Engineer: What surface does this nanobody cover on its target, coenzyme PQQ synthesis protein D from Ignavibacteria?
Target sequence: MFKKNKNLSEVNYLELTPIRNYNHIEEEKNKVSVLVPRFTNKFLVKYLVPRLKSPDIKVKLDKFGSAAWLKADGNKNVQLICDELLSEFGEEINPVVERVTKFYTQLYQYQFISFKELKERK
Starting nanobody: QVQLQESGGGLVQAGGSLRLSCAASGTDYIFLRMGWYRQAPGKERELVASITLFGITDYADSVKGRFTISRDNAKNTVYLQMNSLKPEDTAVYYCAVTLVLTIDPRARFDYWGQGTQVTVSS

Predicted starting complex, target first:
């Protein structure tokens, strides 16, 4: 049994289903940037005021981060995502479970993703 | 593109203090990680300190307790407060930034400043 008030350490992480909270744009060569509308993320809101160039904050992801982001579609648990990434990239992405879980943990902490099993509905 | 403007270097006696600054500009992307590297004559460039957008820091063992990295997100500026300076701290200090959120915990920095000399006399 996991507890929502604790960090992800008490949850079977591989059974969680990540889902993106923001849209993205495709950059060159299978890389994406996450688009965070201004005033929607409390950790990022200060960056846009002095720049005033765009309605969205752009957060660039590398090749592997882009692939992991794209698979966080609300339909796949972390174990399946790791298996697919290992199949796609081979040894280049190992240790895939450690890397993916650390990455999704950062995204979750910054509210870029949610986990369906942890979301409070209504 | 990304421009990095370093300042704050100079000559200081051992035991003294300096504060380095690096202002980053030139993109709509957020600066996810900012840091300082140094290179002494005849030595390889080494990470001194890094800080993420959300304040997570990493320090070289040789500077822990003496150096403090911080950032001002509204100004896109990273600082390195260097206290209790030793002659061994003499080096060119380089500001480095990345715009890329990465799955790899040993993230490479994409952009580098020109360097600022720090000289600690005995």
């Amino acid at each position: 049994m996991f507890k929502k008030n604790k960090n992800l350490s008490e949850v079977n992480y591989l059974e969680l289903t990540p889902i993106r909270n923001y849209n993205h744009i495709e950059e060159e060569k299978n890389k994406v940037s996450v688009l965070v509308p201004r005033f929607t993320n409390k950790f990022l809101v200060k960056y846009l005021v002095p720049r005033l160039k765009s309605p969205d904050i752009k957060v660039k992801l590398d090749k592997f981060g882009s692939a992991a982001w794209l698979k966080a579609d609300g339909n796949k648990n972390v174990q399946l995502i790791c298996d697919e990434l290992l199949s796609e990239f081979g040894e280049e992405i190992n240790p895939v479970v450690e890397r993916v879980t650390k990455f999704y943990t950062q995204l979750y902490q910054y509210q870029f993703i949610s986990f369906k099993e942890l979301k409070e509905r209504k | 593109q990304v421009q990095l403007q370093e300042s704050g270097g100079g000559l200081v006696q051992a035991g003294g203090s300096l504060r380095l600054s690096c202002a980053a500009s030139g993109t709509d992307y957020i600066f996810l990680r900012m840091g300082w590297y140094r290179q002494a004559p005849g030595k390889e460039r080494e990470l001194v300190a890094s800080i993420t957008l959300f304040g997570i820091t990493d320090y070289a063992d040789s500077v822990k307790g003496r150096f403090t990295i911080s950032r001002d997100n509204a100004k896109n500026t990273v600082y390195l407060q260097m206290n209790s300076l030793k002659p061994e701290d003499t080096a060119v200090y380089y500001c480095a930034v990345t715009l890329v959120l990465t799955i790899d915990p040993r993230a490479r920095f994409d952009y580098w400043g020109q360097g600022t000399q720090v000289t600690v006399s005995s």

Analyst: The site spans a beta strand, a long loop and neighbouring helices. All structures and outcomes here are computed, and none is an assay measurement. Residues are numbered sequentially along each chain, without an antibody scheme.

Engineer: Round one mutates the binder's Ile30 to Tyr in CDR1, Thr52 to Ser in CDR2 and Asp104 to Asn in CDR3. What happens?

Analyst: Predicted binding is weaker, so the starting design stays. Neither version docks convincingly, which leaves no contacts to explain the difference.

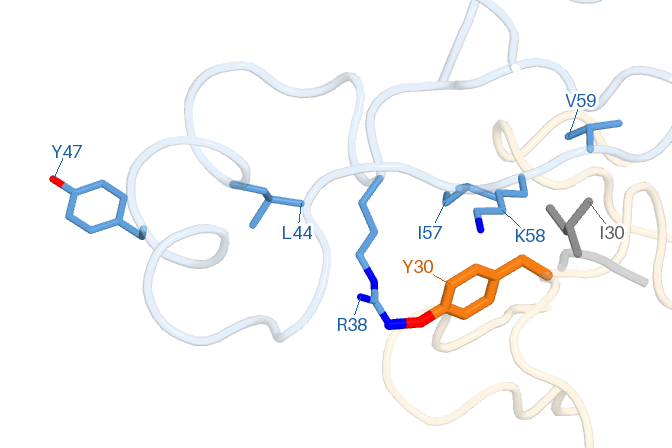
Ile30 to Tyr near target Leu44, Ile57 and Val59, with the old side chain gray, the new one orange and target residues blue. Each close-up shows one of several predicted models, with close polar atoms joined by dashes; only those that persist from model to model count as bonds in the text.

Engineer: What about Asp28 to Tyr in CDR1, Phe54 to Trp in CDR2 and Leu101 to Ala in CDR3?

Analyst: These also weaken predicted binding. Two side chains grow and one shrinks, but the pose remains uncertain and no single mutation can be blamed.

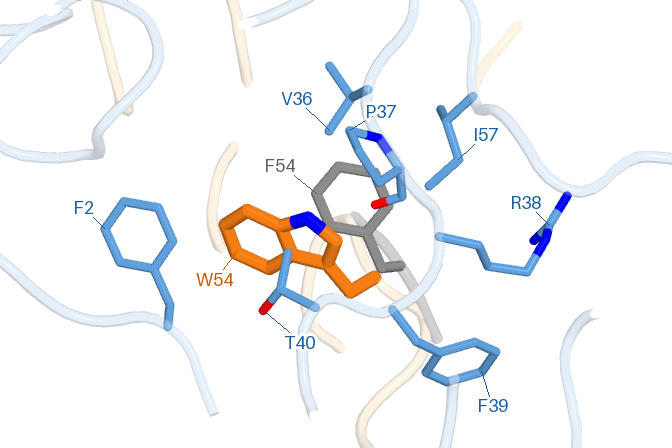
Phe54 to Trp near target Val36, Arg38 and Phe39, with the old binder overlaid on the new pose.

Engineer: And Leu101 to Glu with Asp104 to Trp?

Analyst: The pair is predicted to bind more weakly than the start. It effectively moves a negative charge along CDR3 and adds a bulky ring, again without a trustworthy pose to interpret.

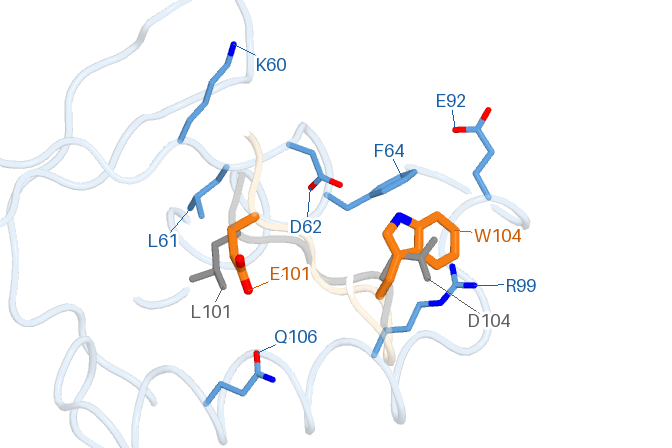
Leu101 to Glu and Asp104 to Trp near target Leu61, Asp62 and Phe64.

Engineer: How does Leu101 to Arg do alone?

Analyst: Predicted binding is weaker. Every replacement so far makes position 101 smaller or charged, so it may need a sizeable hydrophobic group, though the placement is still too uncertain to show why.

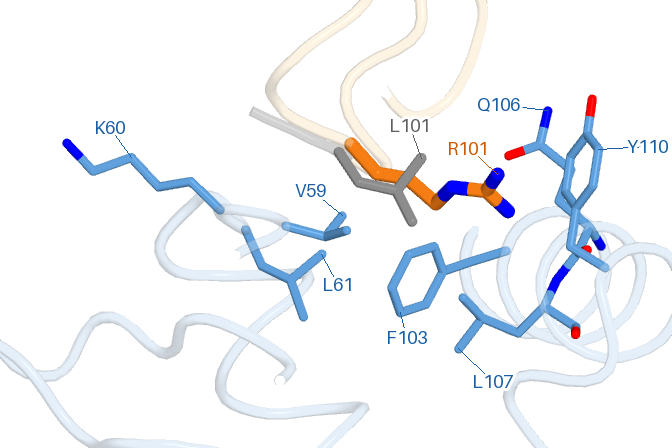
Leu101 to Arg near target Leu61, Phe103 and Leu107.

Engineer: What does Phe54 to Leu do?

Analyst: It strengthens predicted binding and gives the best design so far. A credible pose emerges, with the binder's Leu54 against target Phe43 and Tyr110. A smaller, flexible hydrophobic side chain may fit beside those rings more easily than Phe or Trp.

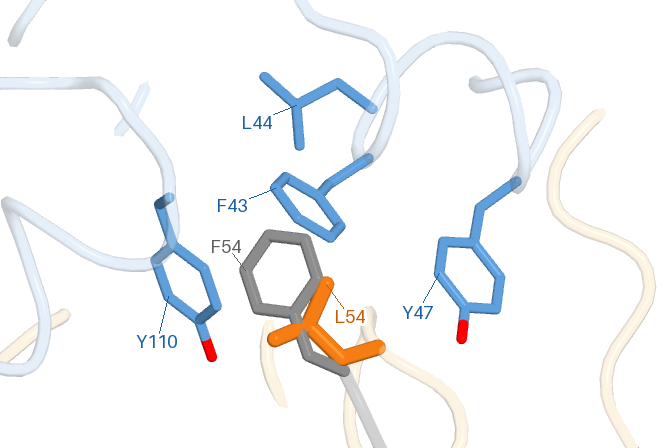
Phe54 to Leu near target Phe43, Tyr47 and Tyr110.

Engineer: Building on that, what about Thr27 to Pro in CDR1 and Val100 to Leu in CDR3?

Analyst: Predicted binding weakens, and both are dropped. Thr27 only grazes target Leu52, while Val100 rests on target Lys60, Leu61 and Asp62. The variant has no reliable placement. Proline could constrain CDR1, or leucine could crowd the target's surface.

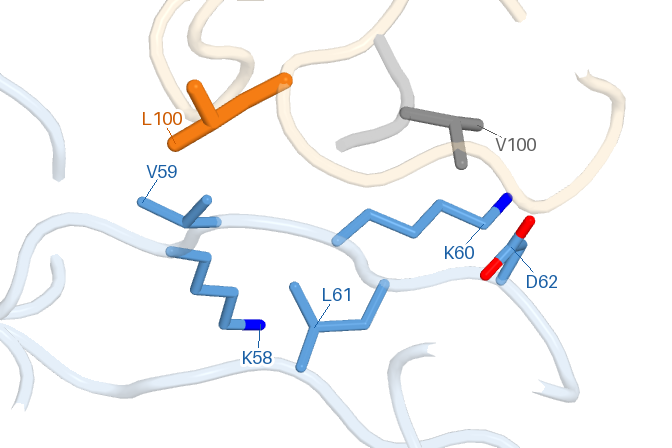
Val100 to Leu near target Lys60, Leu61 and Asp62, with the variant overlaid on the earlier pose.

Engineer: Suppose Tyr29 goes to Arg in CDR1, Gly55 to Ile in CDR2 and Leu99 to Arg in CDR3?

Analyst: Predicted binding is much weaker, so these are set aside. Tyr29 hydrogen-bonds to target Glu27 and lies against target Lys58 and Lys60, while Gly55 and Leu99 lightly touch target Tyr47 and Lys60, respectively. The mutant's pose is uncertain. Two arginines near those lysines plausibly cause repulsion, though replacing glycine may also matter.

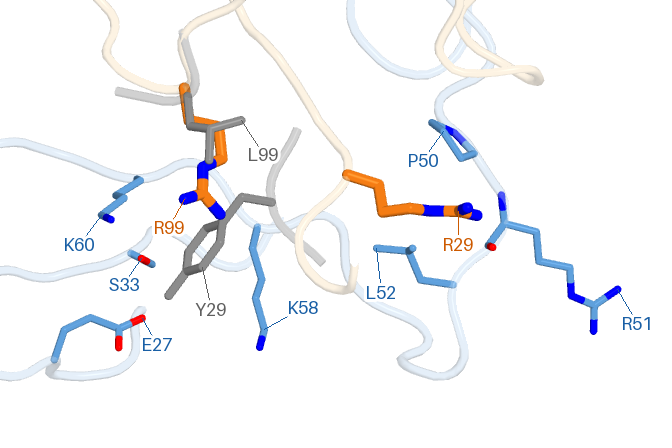
Tyr29 to Arg and Leu99 to Arg near target Glu27, Lys58 and Lys60, with the variant overlaid on the earlier pose.

Engineer: What about just Ile30 to Gln?

Analyst: That gives weaker predicted binding and is not kept. Ile30 packs against target Ile57 and Val59, and its backbone hydrogen-bonds to that of target Lys58. With glutamine, the docking becomes unreliable, suggesting that a polar amide suits this greasy patch poorly.

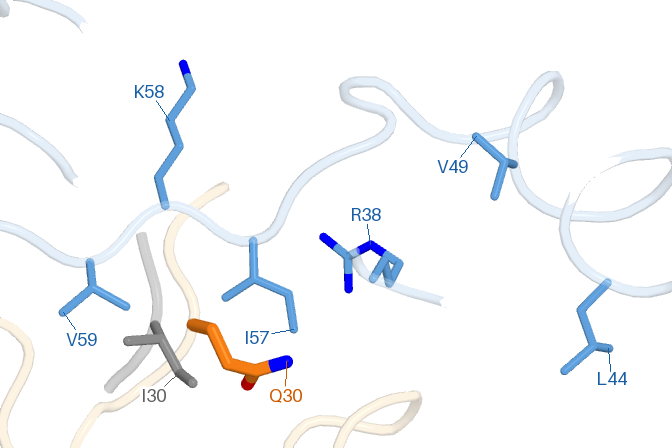
Ile30 to Gln near target Ile57, Lys58 and Val59.

Engineer: And Tyr29 to Glu with Ile30 to Trp?

Analyst: Predicted binding again falls below the best design so far. Both original residues grip the target's strand, and without them no dependable pose remains. Glutamate might complement the lysines, but it lacks a ring and could repel target Glu27. Tryptophan may simply be too large.

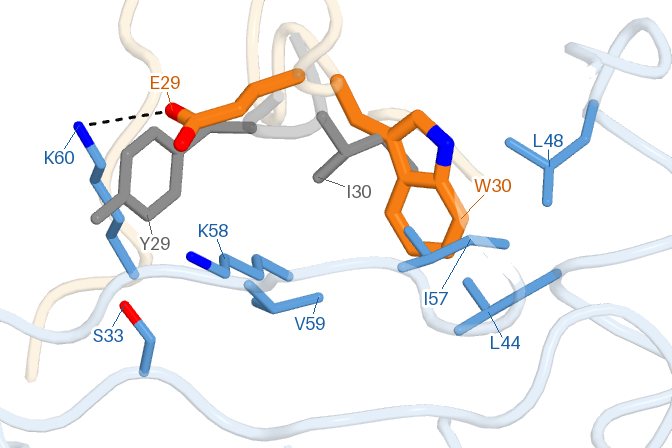
Tyr29 to Glu and Ile30 to Trp near target Ile57, Lys58 and Lys60.

Engineer: How about Leu32 to Ile in CDR1 and Thr102 to Pro in CDR3?

Analyst: Predicted binding is stronger, and both carry forward. Ile32 touches target Val59 more lightly than leucine does. Pro102 gives up threonine's hydrogen bond to target Asp62, but the backbone of binder Ile103 gains one. Binder Leu53 and Ile103 also lose some packing. Proline may preshape the loop, although neither mutation is isolated.

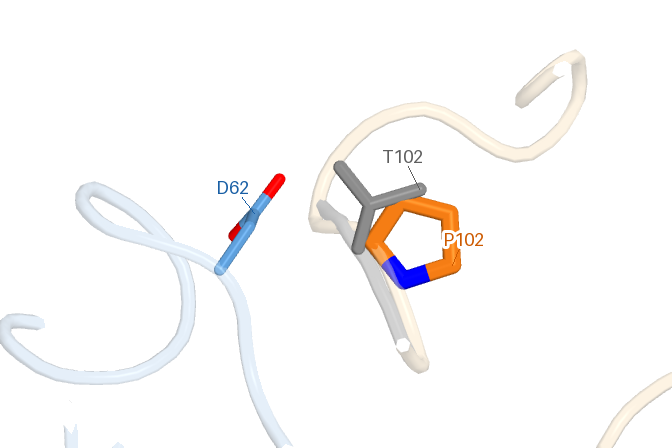
Thr102 to Pro beside target Asp62.

Engineer: What follows from Leu101 to Val?

Analyst: Much weaker predicted binding, so leucine stays. Leu101 nestles among target Val59, Leu61, Phe103 and Gln106, with a backbone hydrogen bond to target Lys60. Valine leaves the pose unresolved. It is shorter and branches nearer the backbone, so hydrophobicity without the right reach seems insufficient.

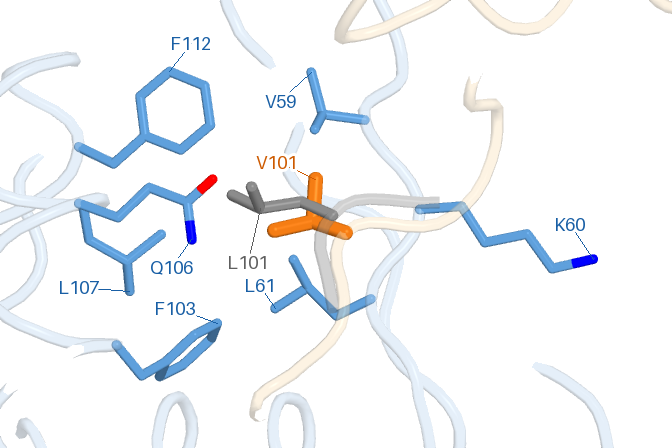
Leu101 to Val near target Leu61, Phe103 and Leu107.

Engineer: And the same swap nearby, Leu99 to Val?

Analyst: Here predicted binding is stronger, making this the best design so far. Either side chain only brushes target Lys60, and binder Leu101 loses its packing on target Phe103, so the contacts don't explain the gain. Valine's preference for extended backbone shapes might help.

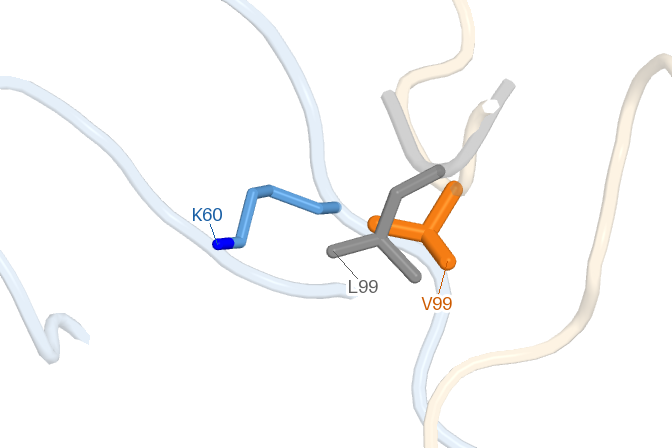
Leu99 to Val beside target Lys60.

Engineer: What about Asp28 to Tyr, Ile30 to Gly and Leu54 to Arg?

Analyst: The trio weakens predicted binding and is discarded. The pose shifts, and Tyr28 makes no lasting contact. Gly30 keeps the backbone bond to target Lys58 but loses the packing on target Leu44, Ile57 and Val59. Arg54 hydrogen-bonds to target Tyr22 and the backbone of target Tyr110, but leaves target Phe43 and Gln109. The new polar bonds apparently don't repay the lost packing.

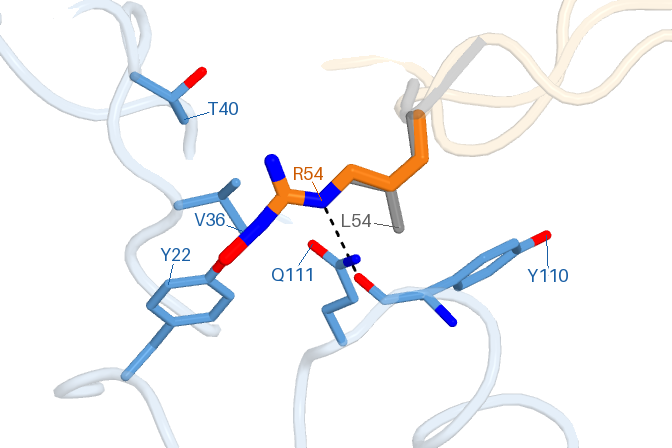
Leu54 to Arg near target Tyr22 and Tyr110, with the old binder overlaid on the new pose.

Engineer: Within CDR3, how do Thr98 to Gly, Val100 to Thr and Ile103 to Leu fare?

Analyst: Together they make predicted binding stronger, and all are kept. Position 98 has no steady contact either way, and Thr100 stays on target Leu61 and Asp62 while leaving Lys60. Leu103 retains isoleucine's contacts and additionally reaches target Gly65 and Ile93. Binder Asp104 gains packing on target Phe64. A snugger fit against the helices may outweigh binder Arg106 approaching the like-charged target Arg99, but the credit is shared.

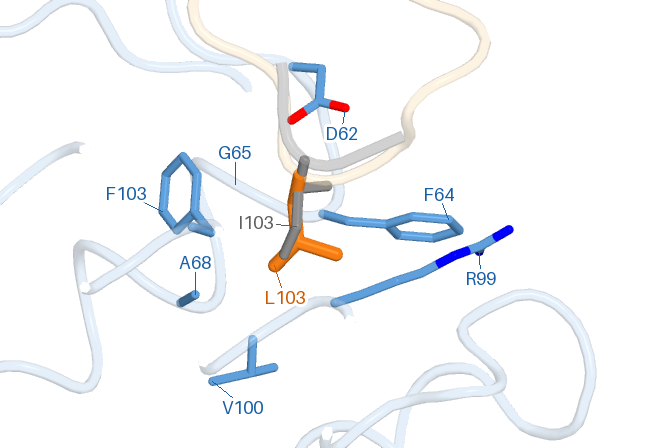
Ile103 to Leu near target Phe64, Gly65, Val100 and Phe103.

Engineer: What about Tyr29 to Trp and Phe31 to Leu in CDR1, with Leu54 to Pro?

Analyst: Predicted binding is weaker, so none is adopted. Trp29 still lies on the target's lysines but loses the hydrogen bond to target Glu27. Leu31 loses a light touch on target Tyr47, and Pro54 no longer reaches target Gln109. Binder Ile30 also loses its backbone bond to target Lys58. CDR3 both gains and loses contacts, so a loosened CDR1 is one possible cause.

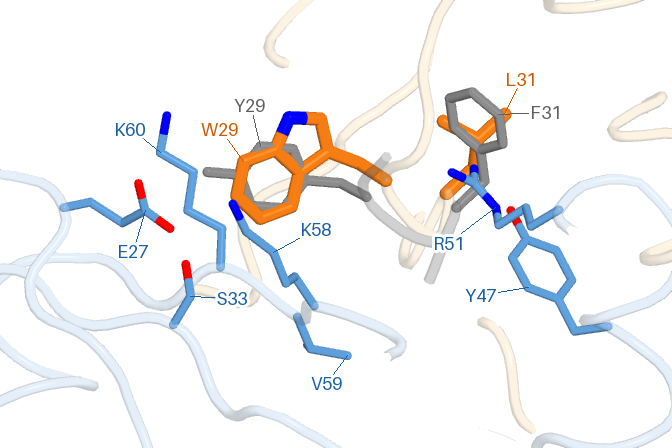
Tyr29 to Trp and Phe31 to Leu near target Glu27, Tyr47, Lys58 and Lys60.

Engineer: And Ile56 to Ser in CDR2, with Ala107 to Ile and Arg108 to Asp in CDR3?

Analyst: Stronger predicted binding makes this the best design so far. Ser56 gives up a faint contact with target Gln109, while Ile107 packs against target Asp62, which alanine only skims. Binder Asp28 gains packing and a backbone bond with target Lys58. Position 108 makes no steady contact, though its new negative charge may suit this lysine-rich target. The contributions cannot be separated.

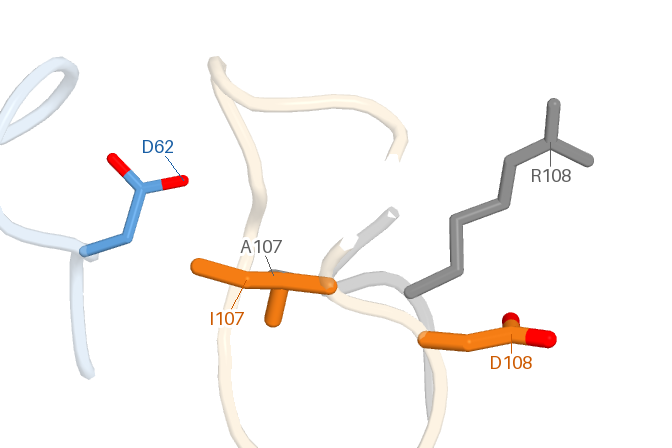
Ala107 to Ile and Arg108 to Asp near target Asp62.

Engineer: What does Tyr29 to Thr do by itself?

Analyst: It weakens predicted binding, so tyrosine stays. Tyr29 hydrogen-bonds to target Glu27 and Ser33 and packs on target Lys58 and Lys60, whereas threonine holds none of them. Binder Asp28 and Ile30 also lose their backbone bonds to target Lys58, although binder Arg106 gains a bond to target Glu92's backbone. Tyrosine seems to anchor CDR1 by combining a ring with a far-reaching hydroxyl, which none of its replacements does.

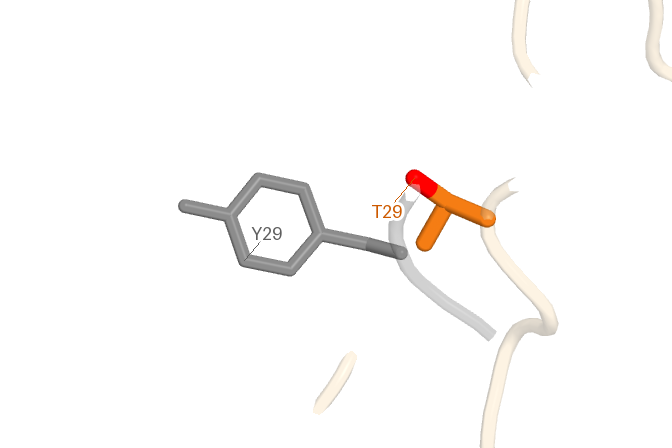
Tyr29 to Thr, with the old binder overlaid on the new pose and no target residue near enough to draw.

Engineer: How about Val99 to Ile, Thr100 to Asn and Asp108 to Glu?

Analyst: Predicted binding is far weaker, and they are dropped. Ile99 still packs on target Lys60 but lacks the backbone bond that Val99 makes by now. Asn100 moves from target Leu61 and Asp62 to Lys60, and Glu108 stays out of contact. Binder Asp104 comes close to the like-charged target Asp62. These modest changes may disturb how CDR3 lines up with the strand.

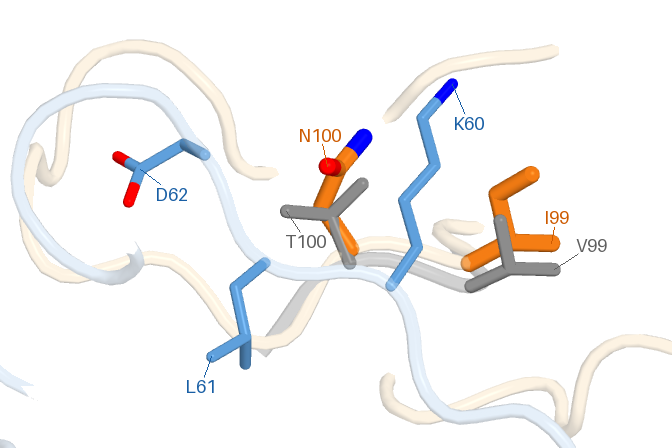
Val99 to Ile and Thr100 to Asn near target Lys60, Leu61 and Asp62.

Engineer: Which design is best overall?

Analyst: The one from round sixteen, with a confidently modelled interface and much stronger predicted binding than the start. It carries Leu32 to Ile, Phe54 to Leu, Ile56 to Ser, Thr98 to Gly, Leu99 to Val, Val100 to Thr, Thr102 to Pro, Ile103 to Leu, Ala107 to Ile and Arg108 to Asp.
Its sequence: QVQLQESGGGLVQAGGSLRLSCAASGTDYIFIRMGWYRQAPGKERELVASITLLGSTDYADSVKGRFTISRDNAKNTVYLQMNSLKPEDTAVYYCAVGVTLPLDPRIDFDYWGQGTQVTVSS

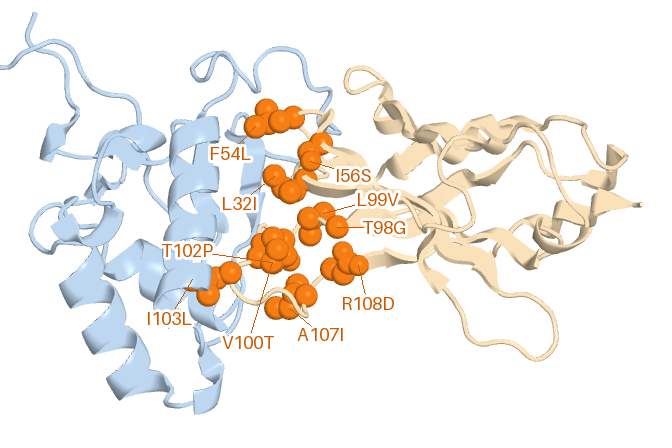
The whole complex, with the target pale blue, the binder pale orange and side chains that differ from the start as orange spheres.

Engineer: So what does this target want from a binder?

Analyst: The predictions favor backbone hydrogen bonds along the target's strand: binder Asp28 and Ile30 to Lys58, Val99 and Leu101 to Lys60, and Leu103 and Asp104 to Asp62 just beyond it. Framework Asn73 and Asn76 add bonds to the backbone of target Leu48.

Around these, the predictions favor aliphatic side chains of the right size. Binder Ile30 covers target Ile57 and Val59, Leu54 meets target Phe43 and Tyr110, Leu101 sits among target Leu61, Phe103 and Leu107, and Leu103 lies against the helices at target Phe64 and Val100. Position 29 prefers tyrosine, and compact, beta-branched residues appear to suit 99 and 100.

They disfavor shortening or charging Leu101, making position 30 polar, and returning to an aromatic ring at 54. With less certainty, since the mutations come in groups, they also argue against much larger or smaller residues at 30 and added positive charge beside target Lys58 and Lys60.